# Substitutions in a nanobody against a Wilnyevirus DNA methylase

The target was a DNA methylase from an unclassified Wilnyevirus.

Target sequence: MWAITATIDYVSGEWSGSKQVPTFYLDERVQGIVDRDHAKRIAAEILSTANPALILAVNMWITAERV

Starting nanobody, numbered sequentially: QVQLVESGGGSVQPGGSLRLSCVVSGYVDSVVTIGWFRQVPGKGLEWVSGIGRRLGTAYYADSVKGRFTISQDNAKNTVYLQMNSLKPEDTAMYYCAAIALDTRTNRTSSYWGKGTQVTVSS

Folding the sequences together gives this model.
């Protein structure tokens, strides 16, 4: 099981901010996750694919920890 | 670094079809999401569609659902946008964009192509 934490940096008009994503979990057997870097890539994909604002002017810090 | 090159734009009549291609090169293993955006001169960017490179999940803006299909061929590092039933309001410059994750720094970055023009007119 991998616990994912992420911070999203964004720009909206003339100001910017950061938002902490609530911790979520990836089951390595469901996702075929083989290591920490793989877990981070899957997490980044989940967060960015469904939210087009993350492609425009946003970046993320992503960490993964085995629990 | 990641590079994105779009192709397949052109002029078509309303009701016509086009297929856009986006070829990804450079550090391709870092790319996690690829999407399409479009822009009409003097207006902001509009998100069109996106696809996850490992999970394969595809998403669409409401304005294109049922008409556009995003797909990928990861052996060729290419993403496609099949555009059917084209309308004059689909006229725009279409950009391919990618989100990449650097697992050494734990940061994502955005990369953009130069765009390909799609014109739908009678």
């Amino acid at each position: 099981m991998w616990a994912i934490t992420a911070t999203i940096d964004y720009v909206s008009g003339e100001w910017s901010g950061s938002k902490q994503v609530p911790t979520f979990y990836l089951d390595e057997r469901v996702q075929g996750i083989v290591d920490r870097d793989h877990a981070k890539r899957i997490a980044a994909e989940i967060l960015s694919t469904a939210n087009p604002a993350l492609i425009l002017a946003v970046n993320m810090w992503i960490t993964a920890e085995r629990v | 670094q990641v590079q994105l090159v779009e192709s397949g734009g052109g002029s078509v009549q309303p009701g016509g079809s086009l297929r856009l291609s986006c070829v990804v090169s450079g550090y391709v293993d870092s790319v996690v999401t690829i999407g399409w955006f479009r822009q009409v001169p003097g207006k902001g960017l509009e998100w069109v569609s996106g696809i996850g490179r490992r999970l394969g999940t595809a998403y669409y803006a409401d304005s294109v659902k049922g008409r556009f299909t995003i797909s990928q061929d990861n052996a060729k590092n290419t993403v496609y946008l099949q555009m059917n039933s084209l309308k004059p309001e689909d006229t725009a410059m279409y950009y391919c964009a990618a989100i990449a994750l650097d697992t050494r720094t734990n940061r994502t970055s955005s990369y953009w192509g130069k765009g390909t023009q799609v014109t739908v007119s009678s």

All structures and binding outcomes were computational predictions, and none was measured experimentally.

(1) The first design put serine in place of Gly52 and tyrosine in place of Arg54 in the binder's CDR2. Gly52 had grazed target Glu45 and Thr49, while Arg54 lay against target Ile42 and the like-charged Arg41. In this variant, the predicted interaction was weakened, and the starting nanobody remained the reference. Ser52 packed more closely, but Tyr54 left target Arg41, so lost packing may have outweighed any relief of repulsion.

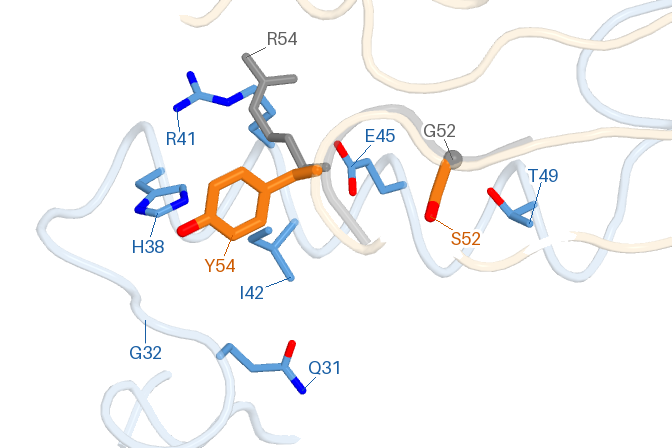
Serine in place of Gly52 and tyrosine in place of Arg54 near target Arg41, Glu45 and Thr49, with old side chains gray, new ones orange and target residues blue. The close-ups each come from a single predicted structure, whose polar contacts are dashed; some don't hold up in repeat predictions, and the text doesn't count them.

(2) Tyrosine went in place of Gly35 in CDR1, which had no stable contact, and threonine in place of Gly56 in CDR2, which skimmed target Glu45. Predicted affinity exceeded that of the reference, and both substitutions were carried forward. Tyr35 hydrogen-bonded to the backbone of target Ser48 and packed against Ser48, Pro52 and Ile55. Thr56 stayed peripheral, so the gain probably came from the ring filling vacant space.

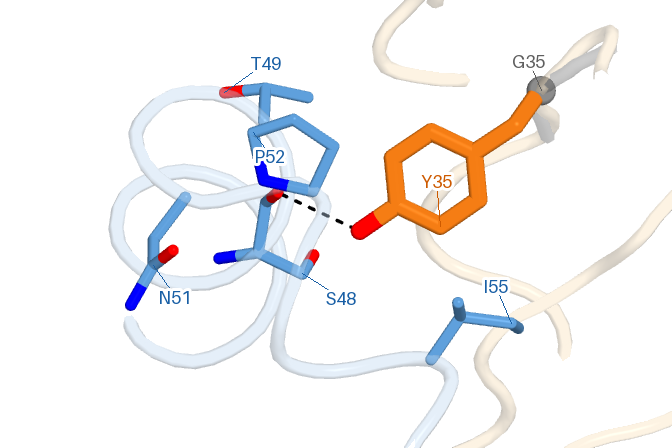
Tyrosine in place of Gly35, with target Ser48, Pro52 and Ile55.

(3) The changes were serine in place of Thr33 and glycine in place of Tyr35, two CDR1 residues hydrogen-bonded to target Ser48. The modelled effect was a looser hold. Ser33 kept the threonine's contacts whereas Gly35 made no lasting ones, pointing to the missing ring.

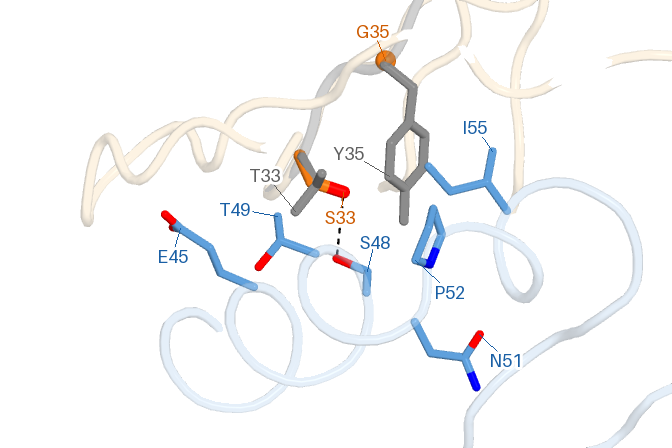
Serine in place of Thr33 and glycine in place of Tyr35, with target Ser48, Thr49 and Pro52.

(4) Arginine in place of Tyr35 accompanied leucine in place of Ile99 in CDR3; both originals had touched target Ser48 and Ile55. The prediction was a probably worse binder. Arg35 bonded to the backbone of target Ile55 and Leu99 moved to target Met60, apparently poor compensation for leaving Ser48.

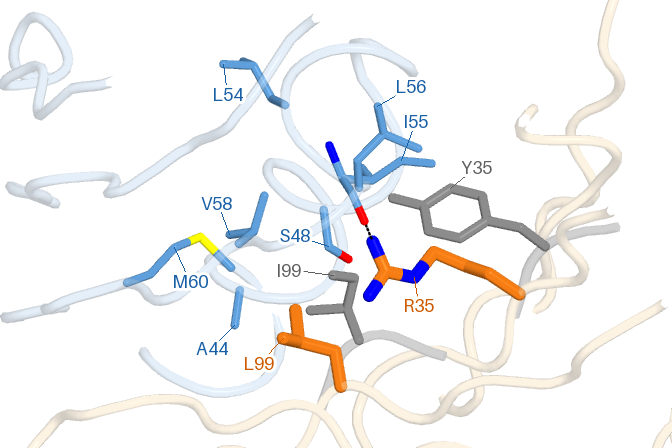
Arginine in place of Tyr35 and leucine in place of Ile99, with target Ser48, Ile55 and Met60.

(5) This design combined tyrosine in place of Arg54, beside target Arg41, with leucine in place of Asn106, a CDR3 residue contacting target Lys40, Trp61 and Ile62. The computed interaction was greatly weakened. Tyr54 gained a hydrogen bond to target Arg41, but the nonpolar Leu106 lost one to target Lys40, along with packing on Trp61 and Ile62, plausibly the greater cost.

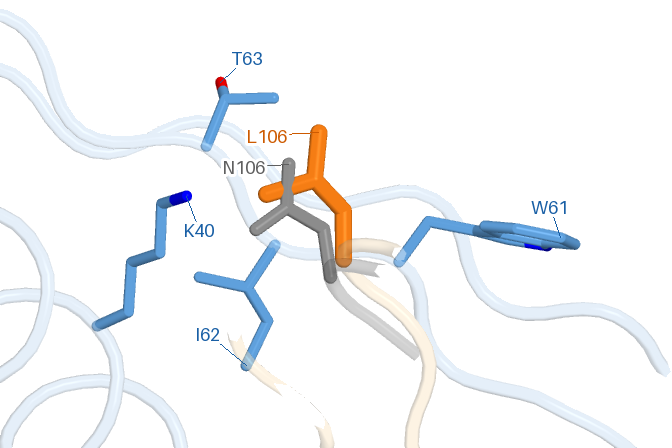
Leucine in place of Asn106, with target Lys40, Trp61 and Ile62.

(6) Glutamate went in place of Tyr35, which covered target Ser48, Pro52 and Ile55, and phenylalanine in place of Leu55 in CDR2, which rested on target Ile42, Glu45 and Ile46. Expected affinity trailed far behind that of the reference. Glu35 made little contact, and Phe55 lost target Ile46 and the backbone bond to Glu45. Both charge at a largely nonpolar patch and extra bulk against the helix may have contributed.

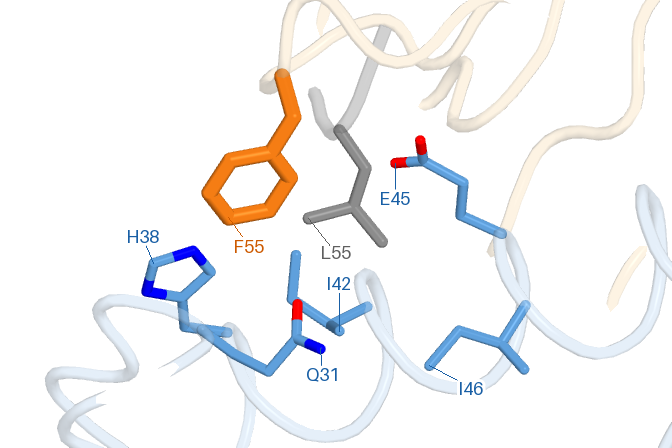
Phenylalanine in place of Leu55, with target Ile42, Glu45 and Ile46.

(7) CDR3 received asparagine in place of Thr105, which brushed target Trp61, and glycine in place of Arg107, which packed against it. The predicted hold became looser. Both new residues made only glancing contact, suggesting that the tryptophan needed a substantial side chain against it.

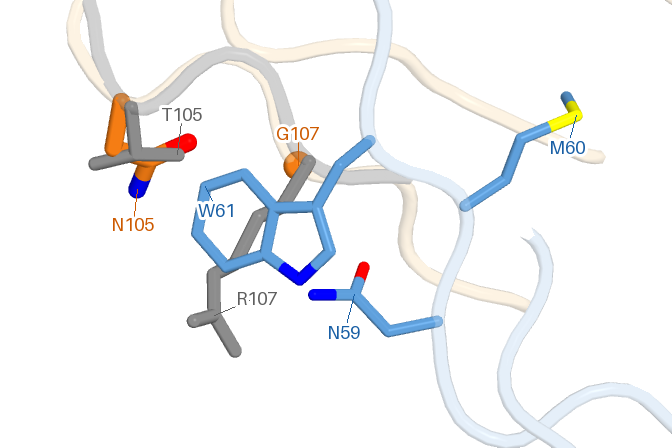
Asparagine in place of Thr105 and glycine in place of Arg107, with target Asn59 and Trp61.

(8) Phenylalanine in place of Ile99, which touched target Ser48 and Ile55, came with valine in place of Thr105, at the edge of target Trp61. The change was computed to be probably neutral and was not retained. Phe99 also reached target Leu54 and Met60, but Val105 had no stable contact and binder Thr103 and Asn106 lost hydrogen bonds, perhaps cancelling the gain.

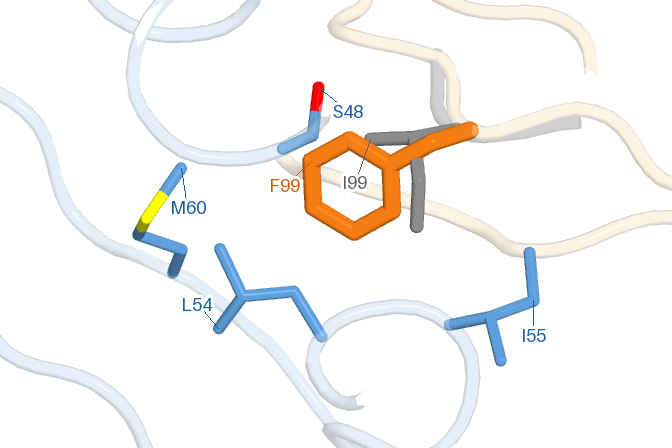
Phenylalanine in place of Ile99, with target Ser48, Leu54, Ile55 and Met60.

(9) Tyrosine went in place of Asp29 in CDR1, which scarcely met target Arg41, and asparagine in place of Ser110 in CDR3, which bonded to the backbone of target Ile55. The predicted interaction was strengthened, and this design became the reference. Tyr29 packed against target Arg41, and the longer Asn110 bonded to the backbones of both target Ile55 and Ala57. Binder Arg107 also gained a salt bridge to target Asp9. Either substitution could have been responsible.

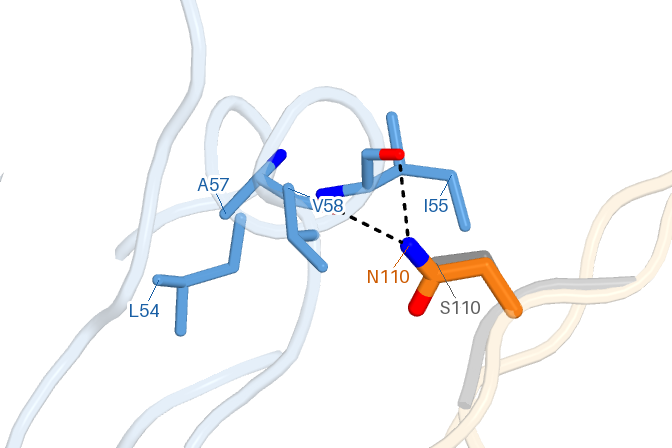
Asparagine in place of Ser110, with target Ile55 and Ala57.

(10) Phenylalanine in place of Tyr29, on target Arg41, was paired with serine in place of Thr108, which joined CDR3 to the target strand at Met60. Modelled affinity trailed that of the reference. Both positions kept their contacts, leaving the decline unexplained.

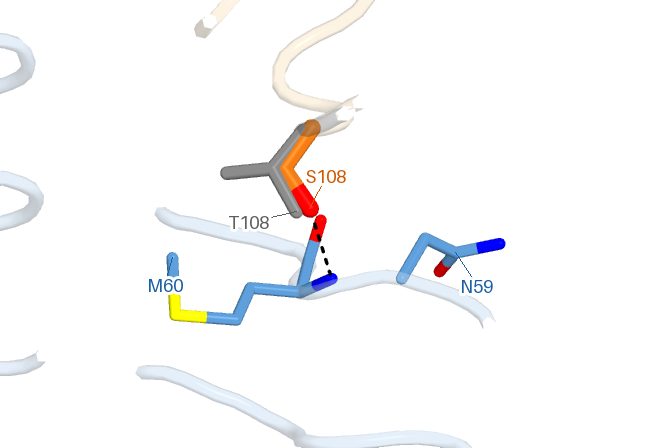
Serine in place of Thr108, with target Asn59 and Met60.

(11) The changes were glycine in place of Thr33, which contacted target Ser48 and Thr49, and phenylalanine in place of Leu55, on target Ile42, Glu45 and Ile46. The computed hold was much looser. Phe55 kept those contacts, but Gly33 lost its own and binder Tyr35 no longer packed against target Ser48 or Pro52. Thr33 may therefore have helped seat the neighboring ring.

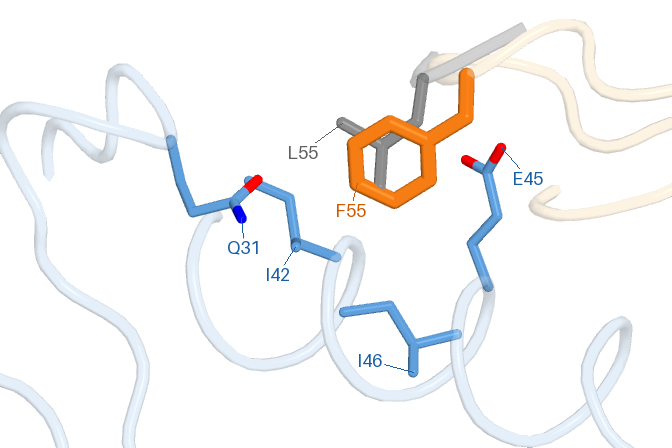
Phenylalanine in place of Leu55, with target Ile42, Glu45 and Ile46.

(12) Arginine went in place of Tyr35, on target Ser48, Pro52 and Ile55, and alanine in place of Gly52, which lightly touched target Glu45 and Thr49. The prediction indicated a probably poorer binder. Ala52 packed against target Glu45, and binder Arg54 formed a salt bridge with it. Arg35, however, only grazed target Ile55, and losing the ring likely dominated.

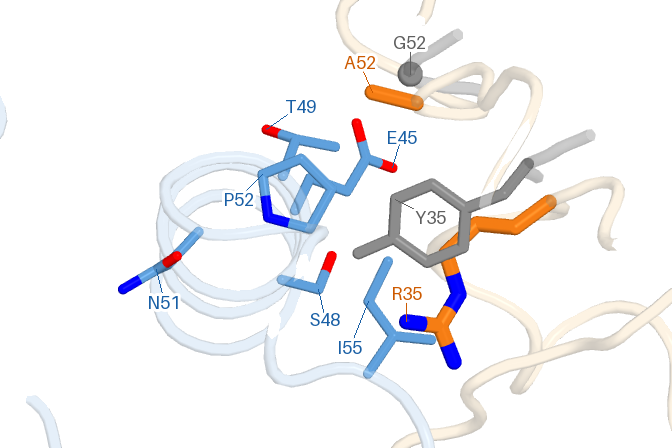
Arginine in place of Tyr35 and alanine in place of Gly52, with target Glu45, Ser48 and Ile55.

(13) Phenylalanine went in place of both Tyr29, on target Arg41, and Arg107, which engaged target Asp9, Asn59 and Trp61. The predicted interaction was roughly preserved, and the reference stood. Phe29 still met target Arg41, and Phe107 packed against target Asn59 and Trp61, suggesting that packing could stand in for the salt bridge.

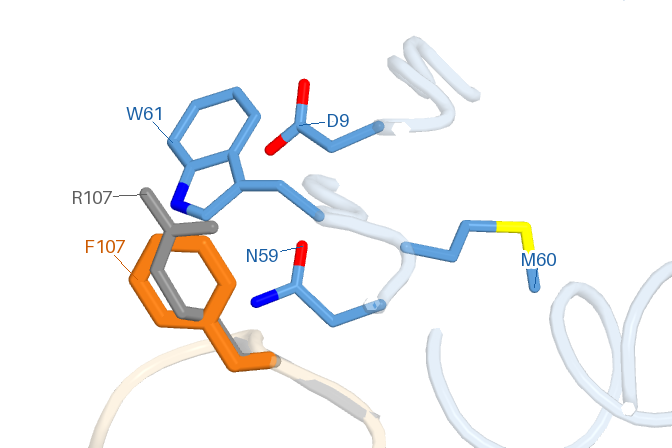
Phenylalanine in place of Arg107, with target Asp9, Asn59 and Trp61.

(14) This design had threonine in place of Tyr35, from the patch around target Pro52, and leucine in place of Arg54, on target Arg41 and Ile42. Computed affinity fell below that of the reference. Leu54 kept the packing without the repulsion, but Thr35 made no stable contact and was presumably too short.

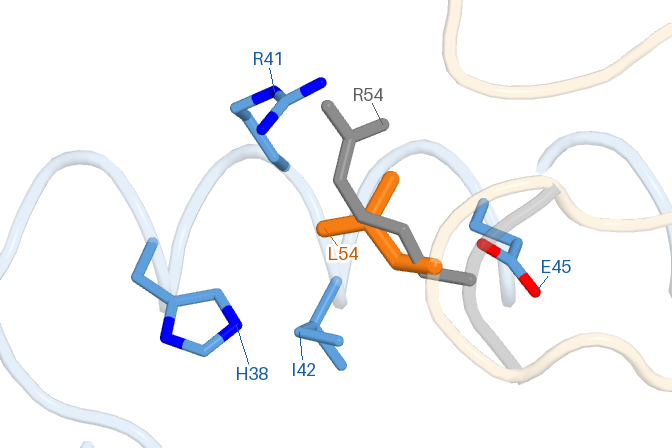
Leucine in place of Arg54, with target Arg41, Ile42 and Glu45.

(15) Tryptophan went in place of Tyr59 in CDR2, which touched target Thr49, and aspartate in place of Ala97 in CDR3, which touched target Ile55. The expected effect was a looser hold. Trp59 additionally reached target Ser48 and Ile55, but Asp97 lost contact and binder Tyr35 lost packing. Crowding by the larger ring, or charge near a hydrophobic residue, could have been the cause.

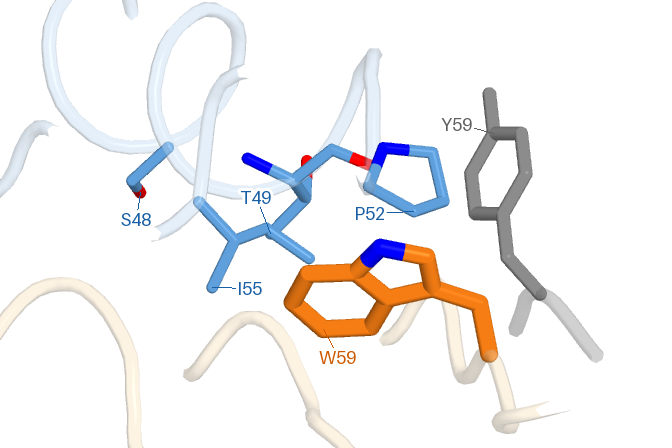
Tryptophan in place of Tyr59, with target Ser48, Thr49 and Ile55.

(16) Leucine in place of Thr33 and valine in place of Tyr35 altered both hydrogen-bonding partners of target Ser48. As modelled, this was probably a worse binder. Leu33 kept the packing without the bond, and Val35 had no lasting contact, suggesting that hydrophobicity alone was insufficient.

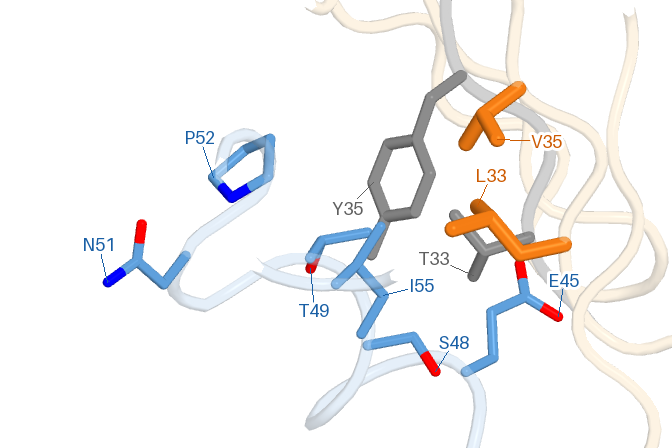
Leucine in place of Thr33 and valine in place of Tyr35, with target Ser48, Thr49 and Pro52.

(17) CDR1 received leucine in place of Val32, on target Arg41, Ala44 and Glu45, and phenylalanine in place of Tyr35, bonded to the backbone of target Ser48. The predicted interaction was weakened. Leu32 kept the same partners, while Phe35 held target Pro52 and Ile55 but lost Ser48. This implicated the tyrosine hydroxyl, although its removal was not tested alone.

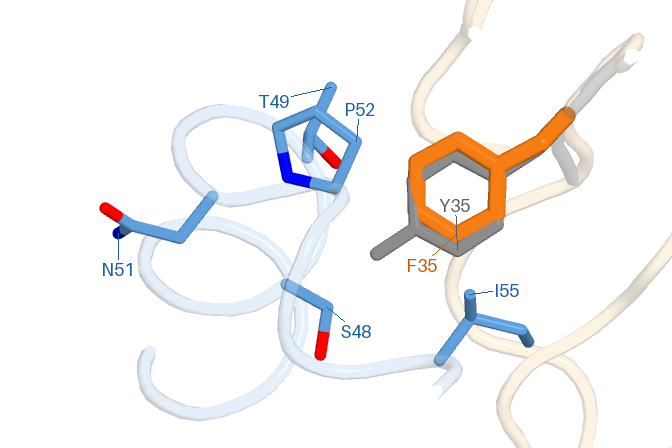
Phenylalanine in place of Tyr35, with target Ser48, Pro52 and Ile55.

(18) Glutamate went in place of Tyr29, on target Arg41, and serine in place of Thr33, on target Ser48 and Thr49. Predicted affinity trailed that of the reference. Glu29 made a backbone hydrogen bond with target Arg41 but no salt bridge, and Ser33 kept only its bond to target Ser48. Lost packing at either position was a likely cause.

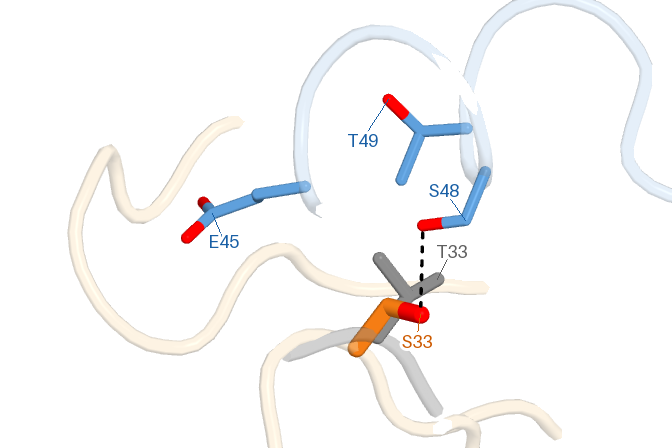
Serine in place of Thr33, with target Ser48 and Thr49.

(19) The changes were tyrosine in place of Arg54, on target Arg41 and Ile42, and aspartate in place of Asn110, bonded to the backbones of target Ile55 and Ala57. The modelled hold was far looser. Tyr54 kept the packing, but Asp110 lost both bonds and only skimmed target Val58, probably because a carboxylate cannot donate hydrogen bonds to backbone carbonyls.

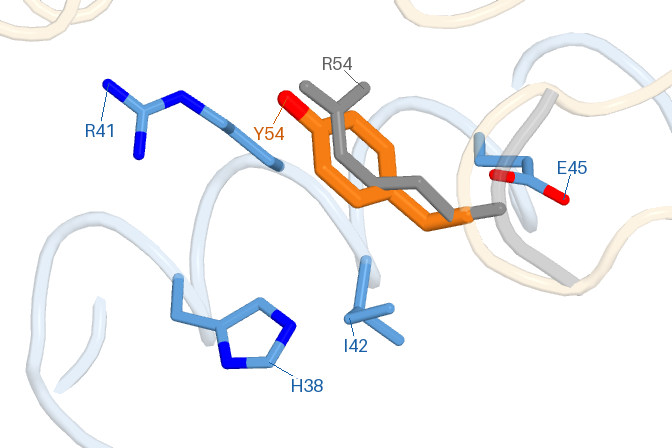
Tyrosine in place of Arg54, with target Arg41, Ile42 and Glu45.

Design 9 was the best overall, carrying Tyr29, Tyr35, Thr56 and Asn110. It was predicted to bind far better than the starting nanobody, with a confidently modelled interface.

Final sequence: QVQLVESGGGSVQPGGSLRLSCVVSGYVYSVVTIYWFRQVPGKGLEWVSGIGRRLTTAYYADSVKGRFTISQDNAKNTVYLQMNSLKPEDTAMYYCAAIALDTRTNRTSNYWGKGTQVTVSS

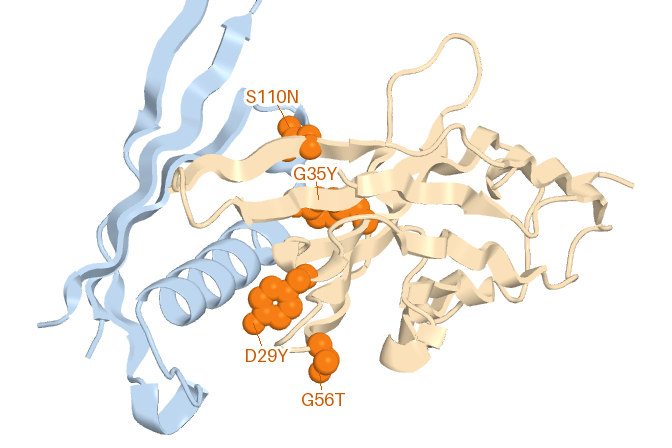
The final complex, with the target pale blue, the binder pale orange and side chains that differ from the start as orange spheres.

Against the target's helical surface, the predictions favored side chains that both packed and hydrogen-bonded, notably binder Tyr35 and Thr33 around target Ser48. They also favored an aromatic ring at binder position 29 against target Arg41, and keeping binder Arg54 and Leu55 over target Ile42. Along the target's strand and adjoining loop, they favored binder Asn106 and Thr108, a large side chain at 107 against target Trp61, and a hydrogen-bond donor such as asparagine at 110.

The predictions disfavored replacing binder Thr33 or Tyr35, phenylalanine at 55, glycine at 107, and acidic residues at 29, 35, 97 or 110. Because substitutions were made in pairs, these single-position preferences remained inferences.